Engineer: The target is aspartate 1-decarboxylase: MLREMCKSKIHGATVTETNLEYNGSITIDKSLLTAVDILHYERVQVLNINNGTRVETYVIEGEQDSGIICLNGAAARWAQPGDRVIIIAYCLINNKDAIGWKPKIILVDAKNKLIKNLPT

The starting nanobody, numbered sequentially along its chain: EVQLVESGGGVVQPGGSLRLSCAASGFSVSDNLMYWYRQAAGIERELIARIFVGGITDYVDSVKGRFTISRDNSENTMYLQMNSLRAEDTGLYYCAKLLIDENGGTMRIWGQGTLVTVSS

The two are predicted to dock like this:
């Protein structure tokens, strides 16, 4: 049996830009991606704290230490710069490996800088 | 077309002040994450300040408390107020923006730079 488990989470990121007419994706500062083990093109959920929406898309790697968090495509319809978001990646692992599993979770400040890694 | 033009550089004595301007065209400064960089001779450009869409600002430690980033949306212009200038602040000052392409990729757009010389 496979279980879908939280692999990675970026908590409290601030949307810096939206582009409705672009190809659907989320551009994320590479420093944050590295900190939580999210790859270019990896599927993520984006939960908007300000309005309660939840969308799925894939990641585009943004310039390291830029602070960029940019929603592209139709998801941008329900977001605006300044919104706070939670970005989650999941993985499929065998039931045996799911027991004692520990995701990589970070908190970020309003400037999209790492505050701390959360222990699991 | 996105363009950035810096101005306001000059020669100033240690402890003096200058106000740099970054005039933007092809986009609104109020809707974008914007950056100031500087480049001393023989050194790579370094980020010194950024301003987020909501007006939150961020500074490197070496300029914090001395430099203030701001913007005037009616003039579509970003400013850098530099106070208590030191000899080590000498260099070319650039404003910058990340351009997001239709696939979510990032590319940094620069102005031409304005020279600041701090000398007695």
């Amino acid at each position: 049996m496979l279980r879908e488990m939280c692999k990675s989470k970026i908590h409290g990121a601030t949307v810096t830009e939206t582009n409705l007419e672009y190809n659907g994706s989320i551009t994320i500062d590479k420093s944050l991606l590295t900190a939580v083990d999210i790859l270019h093109y990896e599927r993520v959920q984006v939960l908007n704290i300000n309005n309660g929406t939840r969308v799925e898309t894939y990641v585009i790697e943004g310039e390291q230490d830029s602070g960029i968090i940019c929603l592209n495509g139709a998801a941008a319809r329900w977001a605006q710069p300044g919104d706070r978001v939670i970005i989650i990646a999941y993985c499929l692992i065998n039931n045996k490996d799911a027991i004692g599993w520990k995701p990589k979770i970070i908190l970020v400040d309003a400037k999209n800088k790492l505050i701390k890694n959360l222990p699991t | 077309e996105v363009q950035l033009v810096e101005s306001g550089g000059g020669v100033v004595q240690p402890g003096g002040s200058l106000r740099l301007s970054c005039a933007a065209s092809g986009f609104s400064v109020s809707d974008n994450l914007m950056y100031w960089y500087r480049q001393a001779a023989g050194i790579e450009r370094e980020l010194i300040a950024r301003i987020f869409v909501g007006g939150i600002t961020d500074y490197v430690d070496s300029v914090k408390g001395r430099f203030t980033i701001s913007r005037d949306n009616s003039e579509n212009t970003m400013y850098l107020q530099m106070n208590s200038l030191r000899a080590e602040d000498t260099g070319l000052y650039y404003c910058a923006k990340l351009l997001i392409d239709e696939n979510g990729g990032t590319m940094r757009i620069w102005g031409q730079g304005t020279l600041v010389t701090v000398s007695s």

Analyst: The structures are computed rather than measured, so every effect on binding is a prediction.

Engineer: What does R108S do in the binder's CDR3?

Analyst: The modelled interaction gets far weaker. R108 forms a salt bridge with target E63, which a short, neutral serine cannot replace. Losing that charge pair is the likely cause, though the variant cannot be placed reliably on the target. The starting design remains the template, the best so far, on which each step builds.

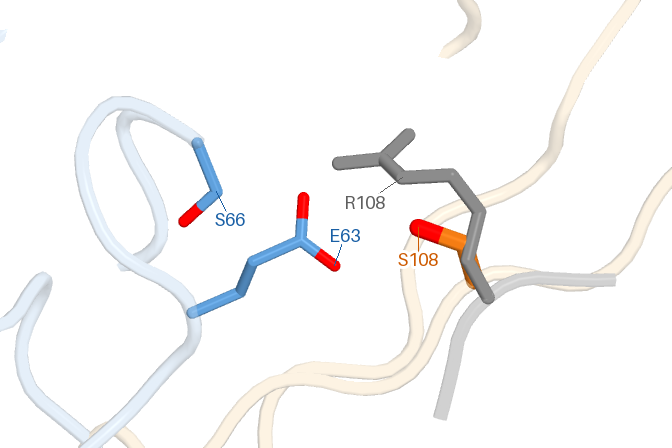
R108S laid onto the earlier pose near target E63 and S66, with the old side chain gray, the new one orange and target residues blue. The close-ups each come from a single predicted structure, whose polar contacts are dashed; only those that persist from model to model count as bonds in the text.

Engineer: How about F52M+R108G?

Analyst: This also weakens the modelled interaction greatly, leaving no trustworthy pose. In CDR2, methionine replaces a ring resting against target T16 and K111, while glycine removes the charge facing target E63. Losing R108 could be enough, so F52M cannot be judged separately.

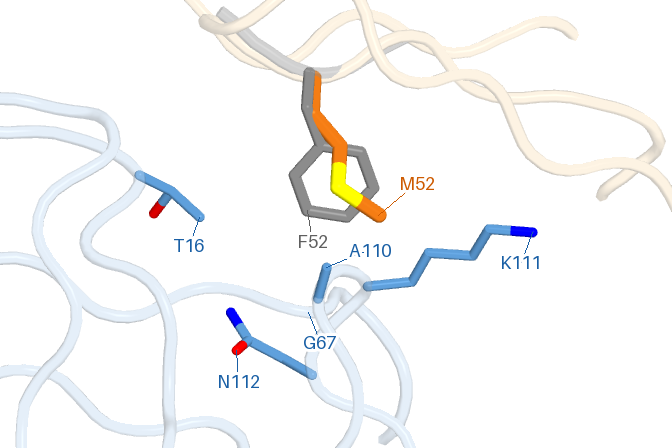
F52M laid onto the earlier pose, near target T16 and K111.

Engineer: And V29S+I100V?

Analyst: The modelled interaction becomes far stronger, and both edits enter the template. Position 29 in CDR1 has no steady target contact before or after. In CDR3, V100 keeps the backbone hydrogen bond to target Y22 and the packing against Y22 and C70, but leaves I68. The smaller hydrophobic side chain may fit more comfortably, but the contacts don't explain the gain or show which edit supplies it.

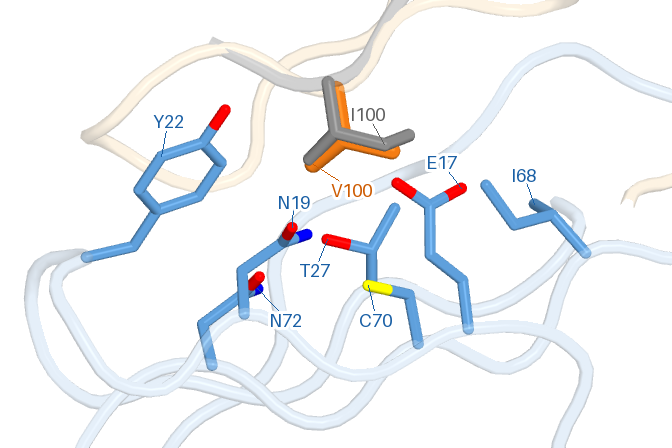
I100V among target Y22, I68 and C70.

Engineer: What happens with G54R in CDR2?

Analyst: The modelled interaction stays about the same. Glycine has no consistent partner, and arginine comes to lie against target G82. Binder R108 also adds packing with target E63. These contacts bring no clear benefit, so the template keeps G54.

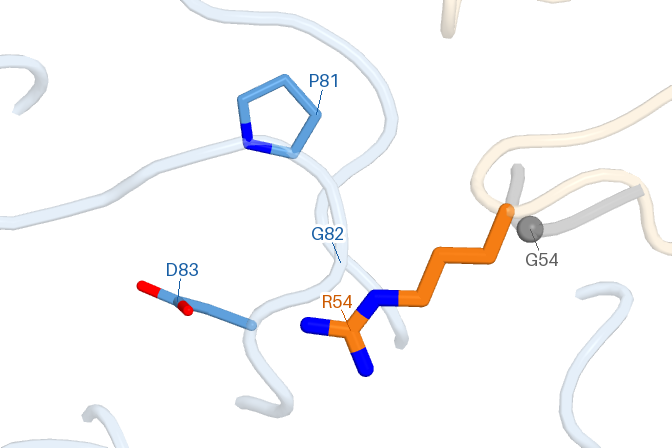
G54R beside target P81, G82 and D83.

Engineer: What about F52L+I56L in the same loop?

Analyst: There is little change in the modelled interaction, and neither edit is kept. L52 meets target K111 as phenylalanine does, while position 56 shifts from K111 to A110. Binder D58 loses its salt bridge to K111. This patch seems to tolerate some reshaping of the hydrophobic side chains facing it.

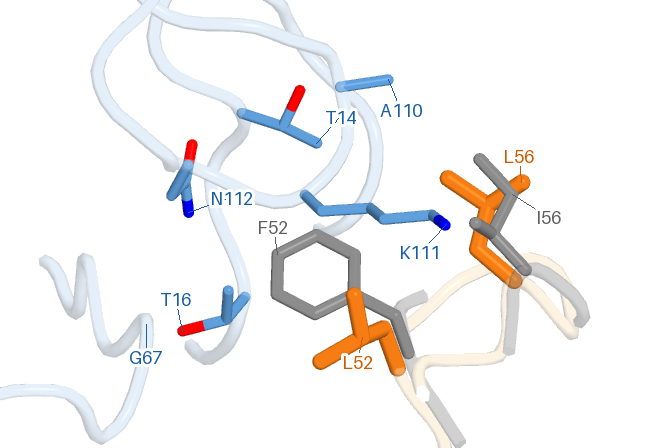
F52L+I56L near target T16, A110 and K111.

Engineer: How does R50Q+D58Y fare?

Analyst: It makes the modelled interaction much weaker, with no dependable placement. In the template's CDR2, R50 hydrogen-bonds to the backbone of target D65 and S66, and D58 forms salt bridges with target K111 and K113. Glutamine removes a positive charge near K113 but has less reach, and tyrosine cannot pair ionically with lysine. Either edit could be responsible.

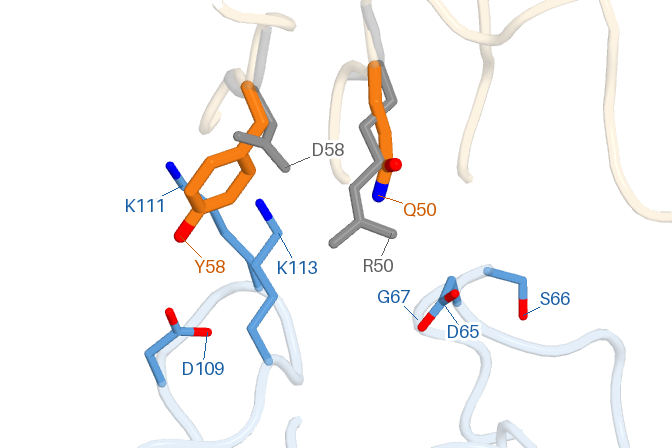
R50Q+D58Y laid onto the earlier pose, near target D65, S66, K111 and K113.

Engineer: What does G104A do in CDR3?

Analyst: The modelled interaction weakens sharply. G104 makes a backbone hydrogen bond to target T27, whereas alanine has no lasting contact. Binder N103 loses its hydrogen bond to target N23, and binder E102 rearranges its contacts there. Even a methyl group seems to disturb the loop, perhaps because it needs glycine's small size or backbone freedom.

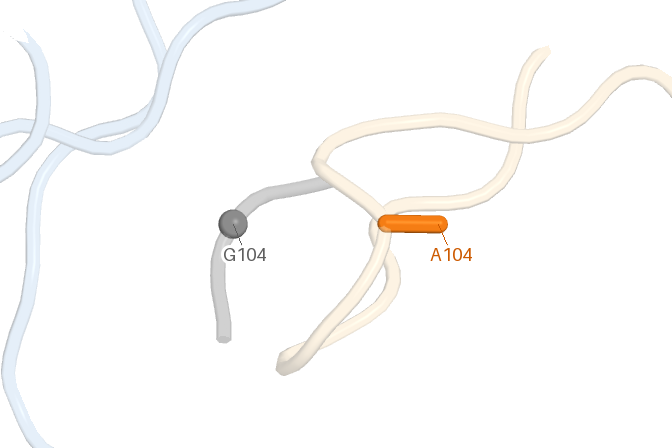
G104A, with the old binder laid onto the new pose.

Engineer: And F52E+R108Y?

Analyst: A far weaker modelled interaction results, and the pose is uncertain. Glutamate replaces the ring lying against target K111, and tyrosine removes the salt bridge to target E63. Any attraction between E52 and the lysine apparently fails to compensate. This fits the other R108 replacements without isolating F52E.

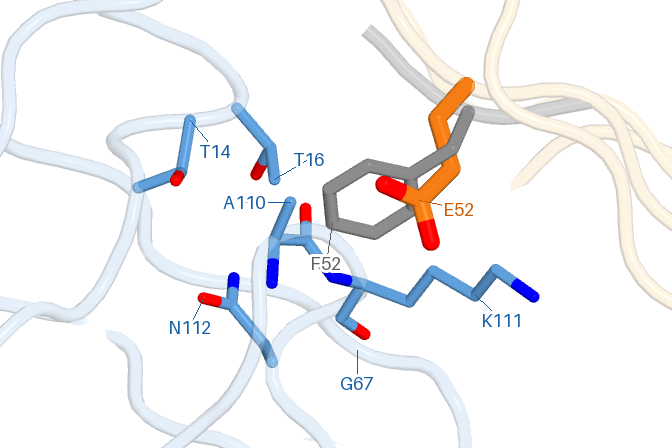
F52E laid onto the earlier pose, near target T16, A110 and K111.

Engineer: What comes of E102I+G104Y?

Analyst: The modelled interaction is much weaker, with no credible pose to inspect. Template E102 rests against target Y22 and bonds backbone to backbone with target N23, while G104 bonds to target T27. Given the alanine result, a bulky ring at 104 is the likelier culprit, though E102I may contribute.

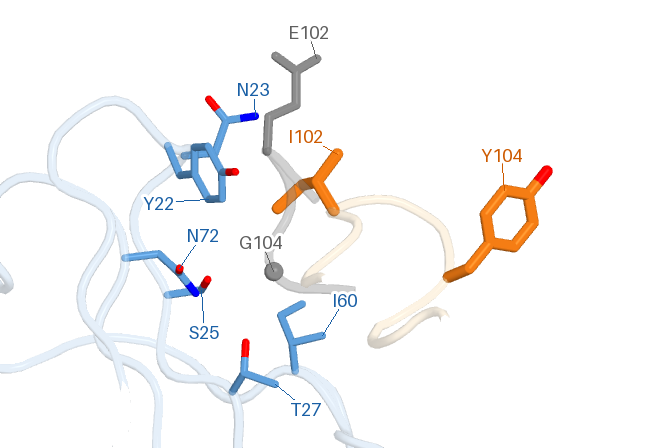
E102I+G104Y laid onto the earlier pose, near target Y22, N23 and T27.

Engineer: How about V53P in CDR2?

Analyst: The modelled interaction gets stronger, and P53 joins the template. Valine contacts target P81, and proline keeps that contact while also reaching target T16. Its compact ring may fill the space between them better, and its restricted backbone may steady the loop.

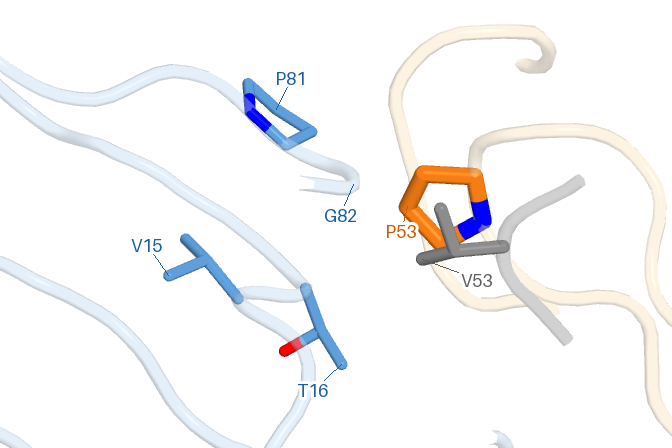
V53P beside target T16 and P81.

Engineer: What does G104S do?

Analyst: It leaves the modelled interaction far weaker. The bond to target T27 disappears, and serine only grazes target E61. Binder N103 loses its bond to target N23, and binder E102 trades its backbone pairing with N23 for a different hydrogen bond. New CDR1 contacts with target P81 and E17 don't compensate. A small polar side chain seems no more welcome than alanine's methyl.

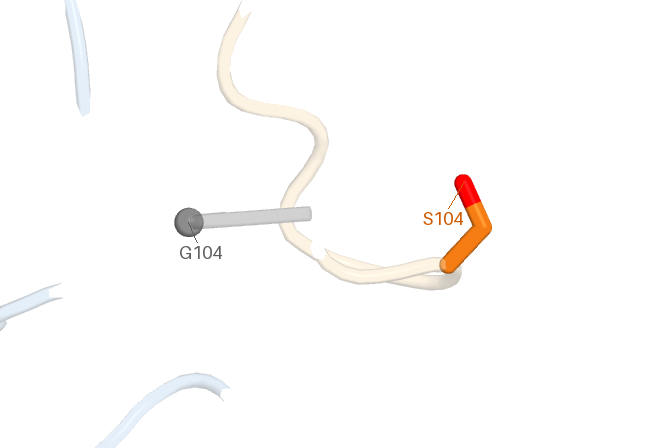
G104S, with the old binder overlaid on the new pose.

Engineer: And Y35Q+G104T?

Analyst: Again the modelled interaction weakens greatly. Y35 in CDR1 lies against target S66 and hydrogen-bonds to its backbone, but glutamine hardly reaches it. T104 loses the bond to target T27, and binder L33, R50 and L98 lose contacts too. Replacing the glycine could account for the result, so the cost of Y35Q is unclear.

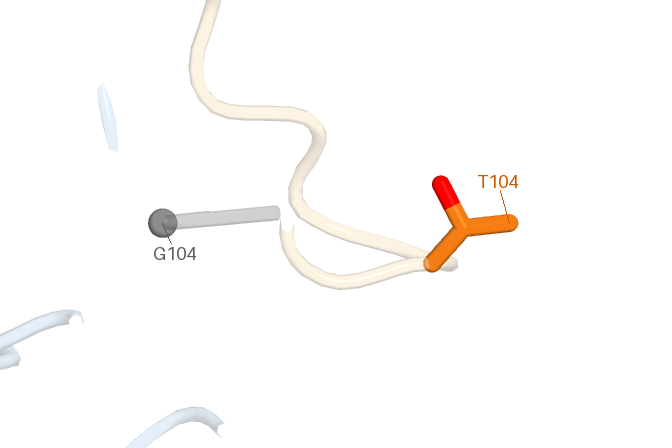
G104T, with the old binder laid onto the new pose.

Engineer: What happens with V100Q+N103Y in CDR3?

Analyst: The modelled interaction gets much weaker. Q100 gains a hydrogen bond to target T27 and keeps its backbone bond to target Y22, but gives up the packing there. Y103 leaves target N23 and merely brushes H40, Y41 and I60. Binder E102 and G104 also lose their backbone bonds to the target, suggesting that the larger side chains displace the loop.

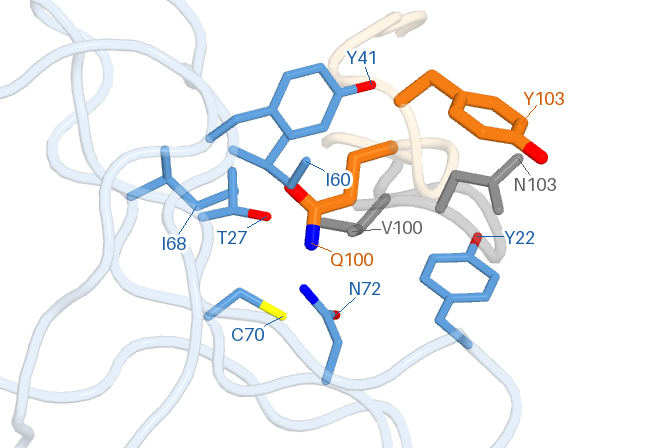
V100Q+N103Y among target Y22, T27, Y41, I60 and C70.

Engineer: How does G54R+E102P fare?

Analyst: The pair strengthens the modelled interaction, and both edits go into the template. Where glycine has no steady contact, R54 lies against target G82, hydrogen-bonds to the backbone of P81 and forms a salt bridge with D83. P102 preserves glutamate's contacts with target Y22 and N23, and may stiffen CDR3. Binder N32 also meets target E17. G54R alone makes little difference on the earlier template, so the gain may come from P102, or from arginine in the company of the prolines.

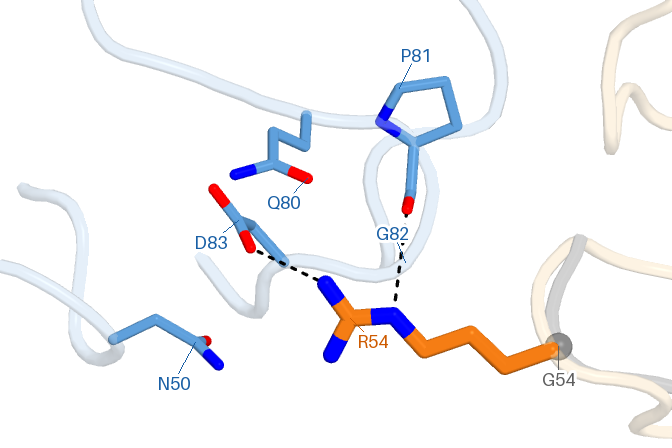
G54R near target Q80, P81, G82 and D83.

Engineer: What about D58N+N103D?

Analyst: The modelled interaction turns far weaker. N58 still touches target K111, but the neutral amide loses the salt bridges to K111 and K113. Binder Y35 and R50 also lose contacts. D103 retains a hydrogen bond to target N23, which points toward position 58 as the cause, though the new charge at 103 could matter too.

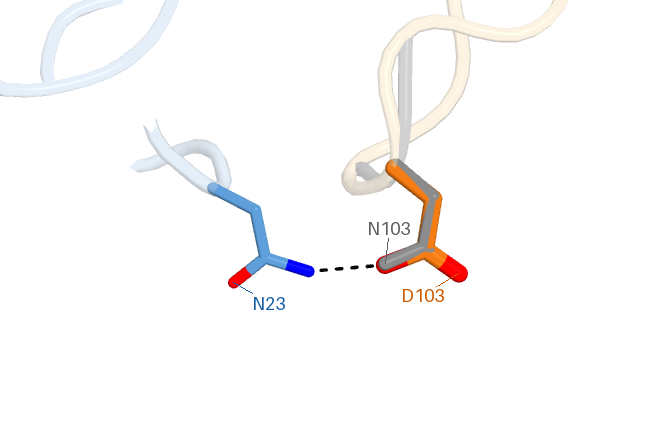
N103D beside target N23.

Engineer: And G104I?

Analyst: That weakens the modelled interaction a great deal. Isoleucine loses the bond to target T27 and finds no stable partner. Binder V100 shifts toward target T27 and I68, losing its packing and backbone bond with Y22. As with alanine and serine, the disturbance appears to spread along the loop.

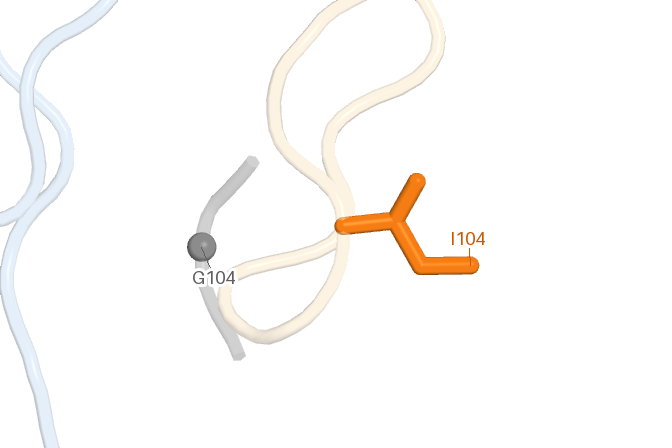
G104I, with the old binder overlaid on the new pose.

Engineer: What does L98Y+T106E do in CDR3?

Analyst: The modelled interaction is far weaker, and no reliable pose emerges. Template L98 sits against target E63 and I68, while T106 touches target G62 and bonds to the backbone of E63. Tyrosine may crowd the site and glutamate may repel E63, but their effects cannot be separated.

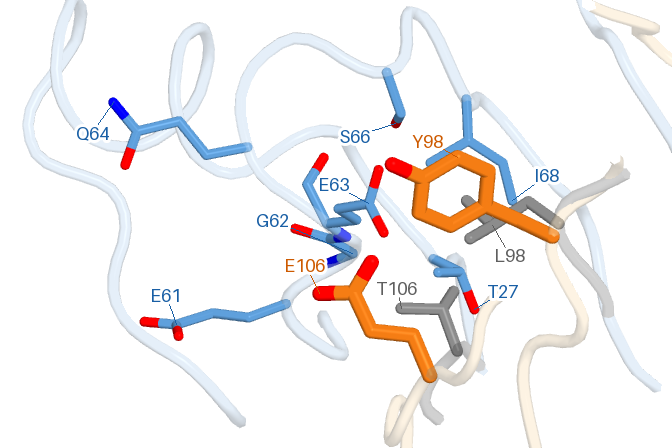
L98Y+T106E laid onto the earlier pose, near target G62, E63 and I68.

Engineer: How about D31L in CDR1?

Analyst: The modelled interaction holds roughly level, so D31 stays. Aspartate only skims target T16 and P81, and leucine makes no steady contact. Contacts shift elsewhere, including the loss of binder R54's bond to P81, with little net effect. Position 31 seems peripheral.

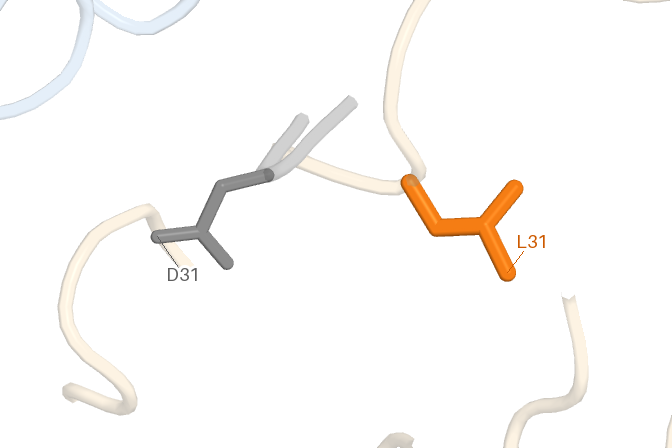
D31L, with the old binder laid onto the new pose.

Engineer: And R54K+T57L in CDR2?

Analyst: The modelled interaction is essentially unchanged, and the template stands. K54 loses the salt bridge to target D83 and only lightly touches P81 and G82. Position 57 goes from a glancing contact with target K111 to a hydrogen bond through its own backbone. Either the edits offset each other or arginine's contacts contribute little.

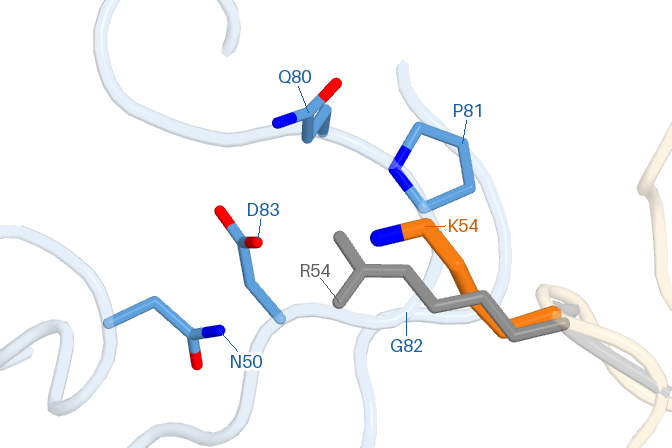
R54K near target P81, G82 and D83.

Engineer: Which design is best overall?

Analyst: The template carrying V29S+V53P+G54R+I100V+E102P. Its modelled interaction is far stronger than the starting design's, and its interface is predicted with confidence.

Its sequence is: EVQLVESGGGVVQPGGSLRLSCAASGFSSSDNLMYWYRQAAGIERELIARIFPRGITDYVDSVKGRFTISRDNSENTMYLQMNSLRAEDTGLYYCAKLLVDPNGGTMRIWGQGTLVTVSS

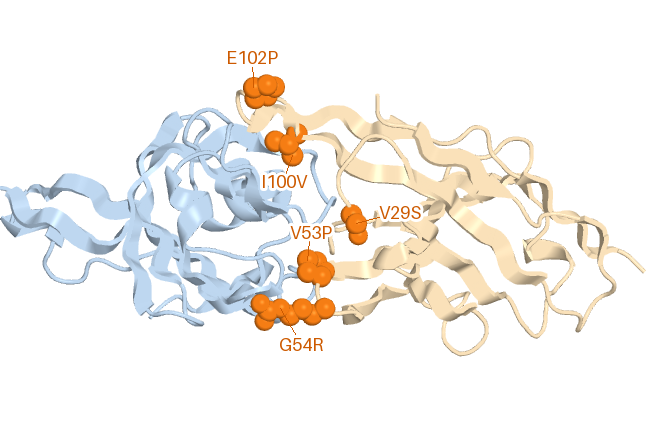
The whole final complex, with the target pale blue, the binder pale orange and side chains that differ from the start as orange spheres.

Engineer: What does this target want from a binder?

Analyst: The predictions favor a CDR3 whose backbone bonds to target Y22, N23 and T27. That goes with a compact hydrophobic valine at 100, proline at 102, asparagine at 103 and, most clearly, glycine at 104, where even small replacements cost heavily. Binder L98 and T106 cover the patch around target E63.

They also favor complementary charges: binder R108 against target E63 and, on evidence from paired edits, binder D58 against target K111 and K113. Binder Y35 and R50 supply hydrogen bonds to the backbone of target S66. Proline at binder position 53 suits target T16 and P81, while hydrophobic side chains at 52 and 56 allow some variation. Binder R54 reaches target D83 but does not appear essential.

Avoid any side chain at 104, and avoid removing the charge at 108 or, probably, 58. Larger residues at 98, 100 and 103 and an acid at 106 also look unfavorable in the predictions, though each appears only alongside another edit.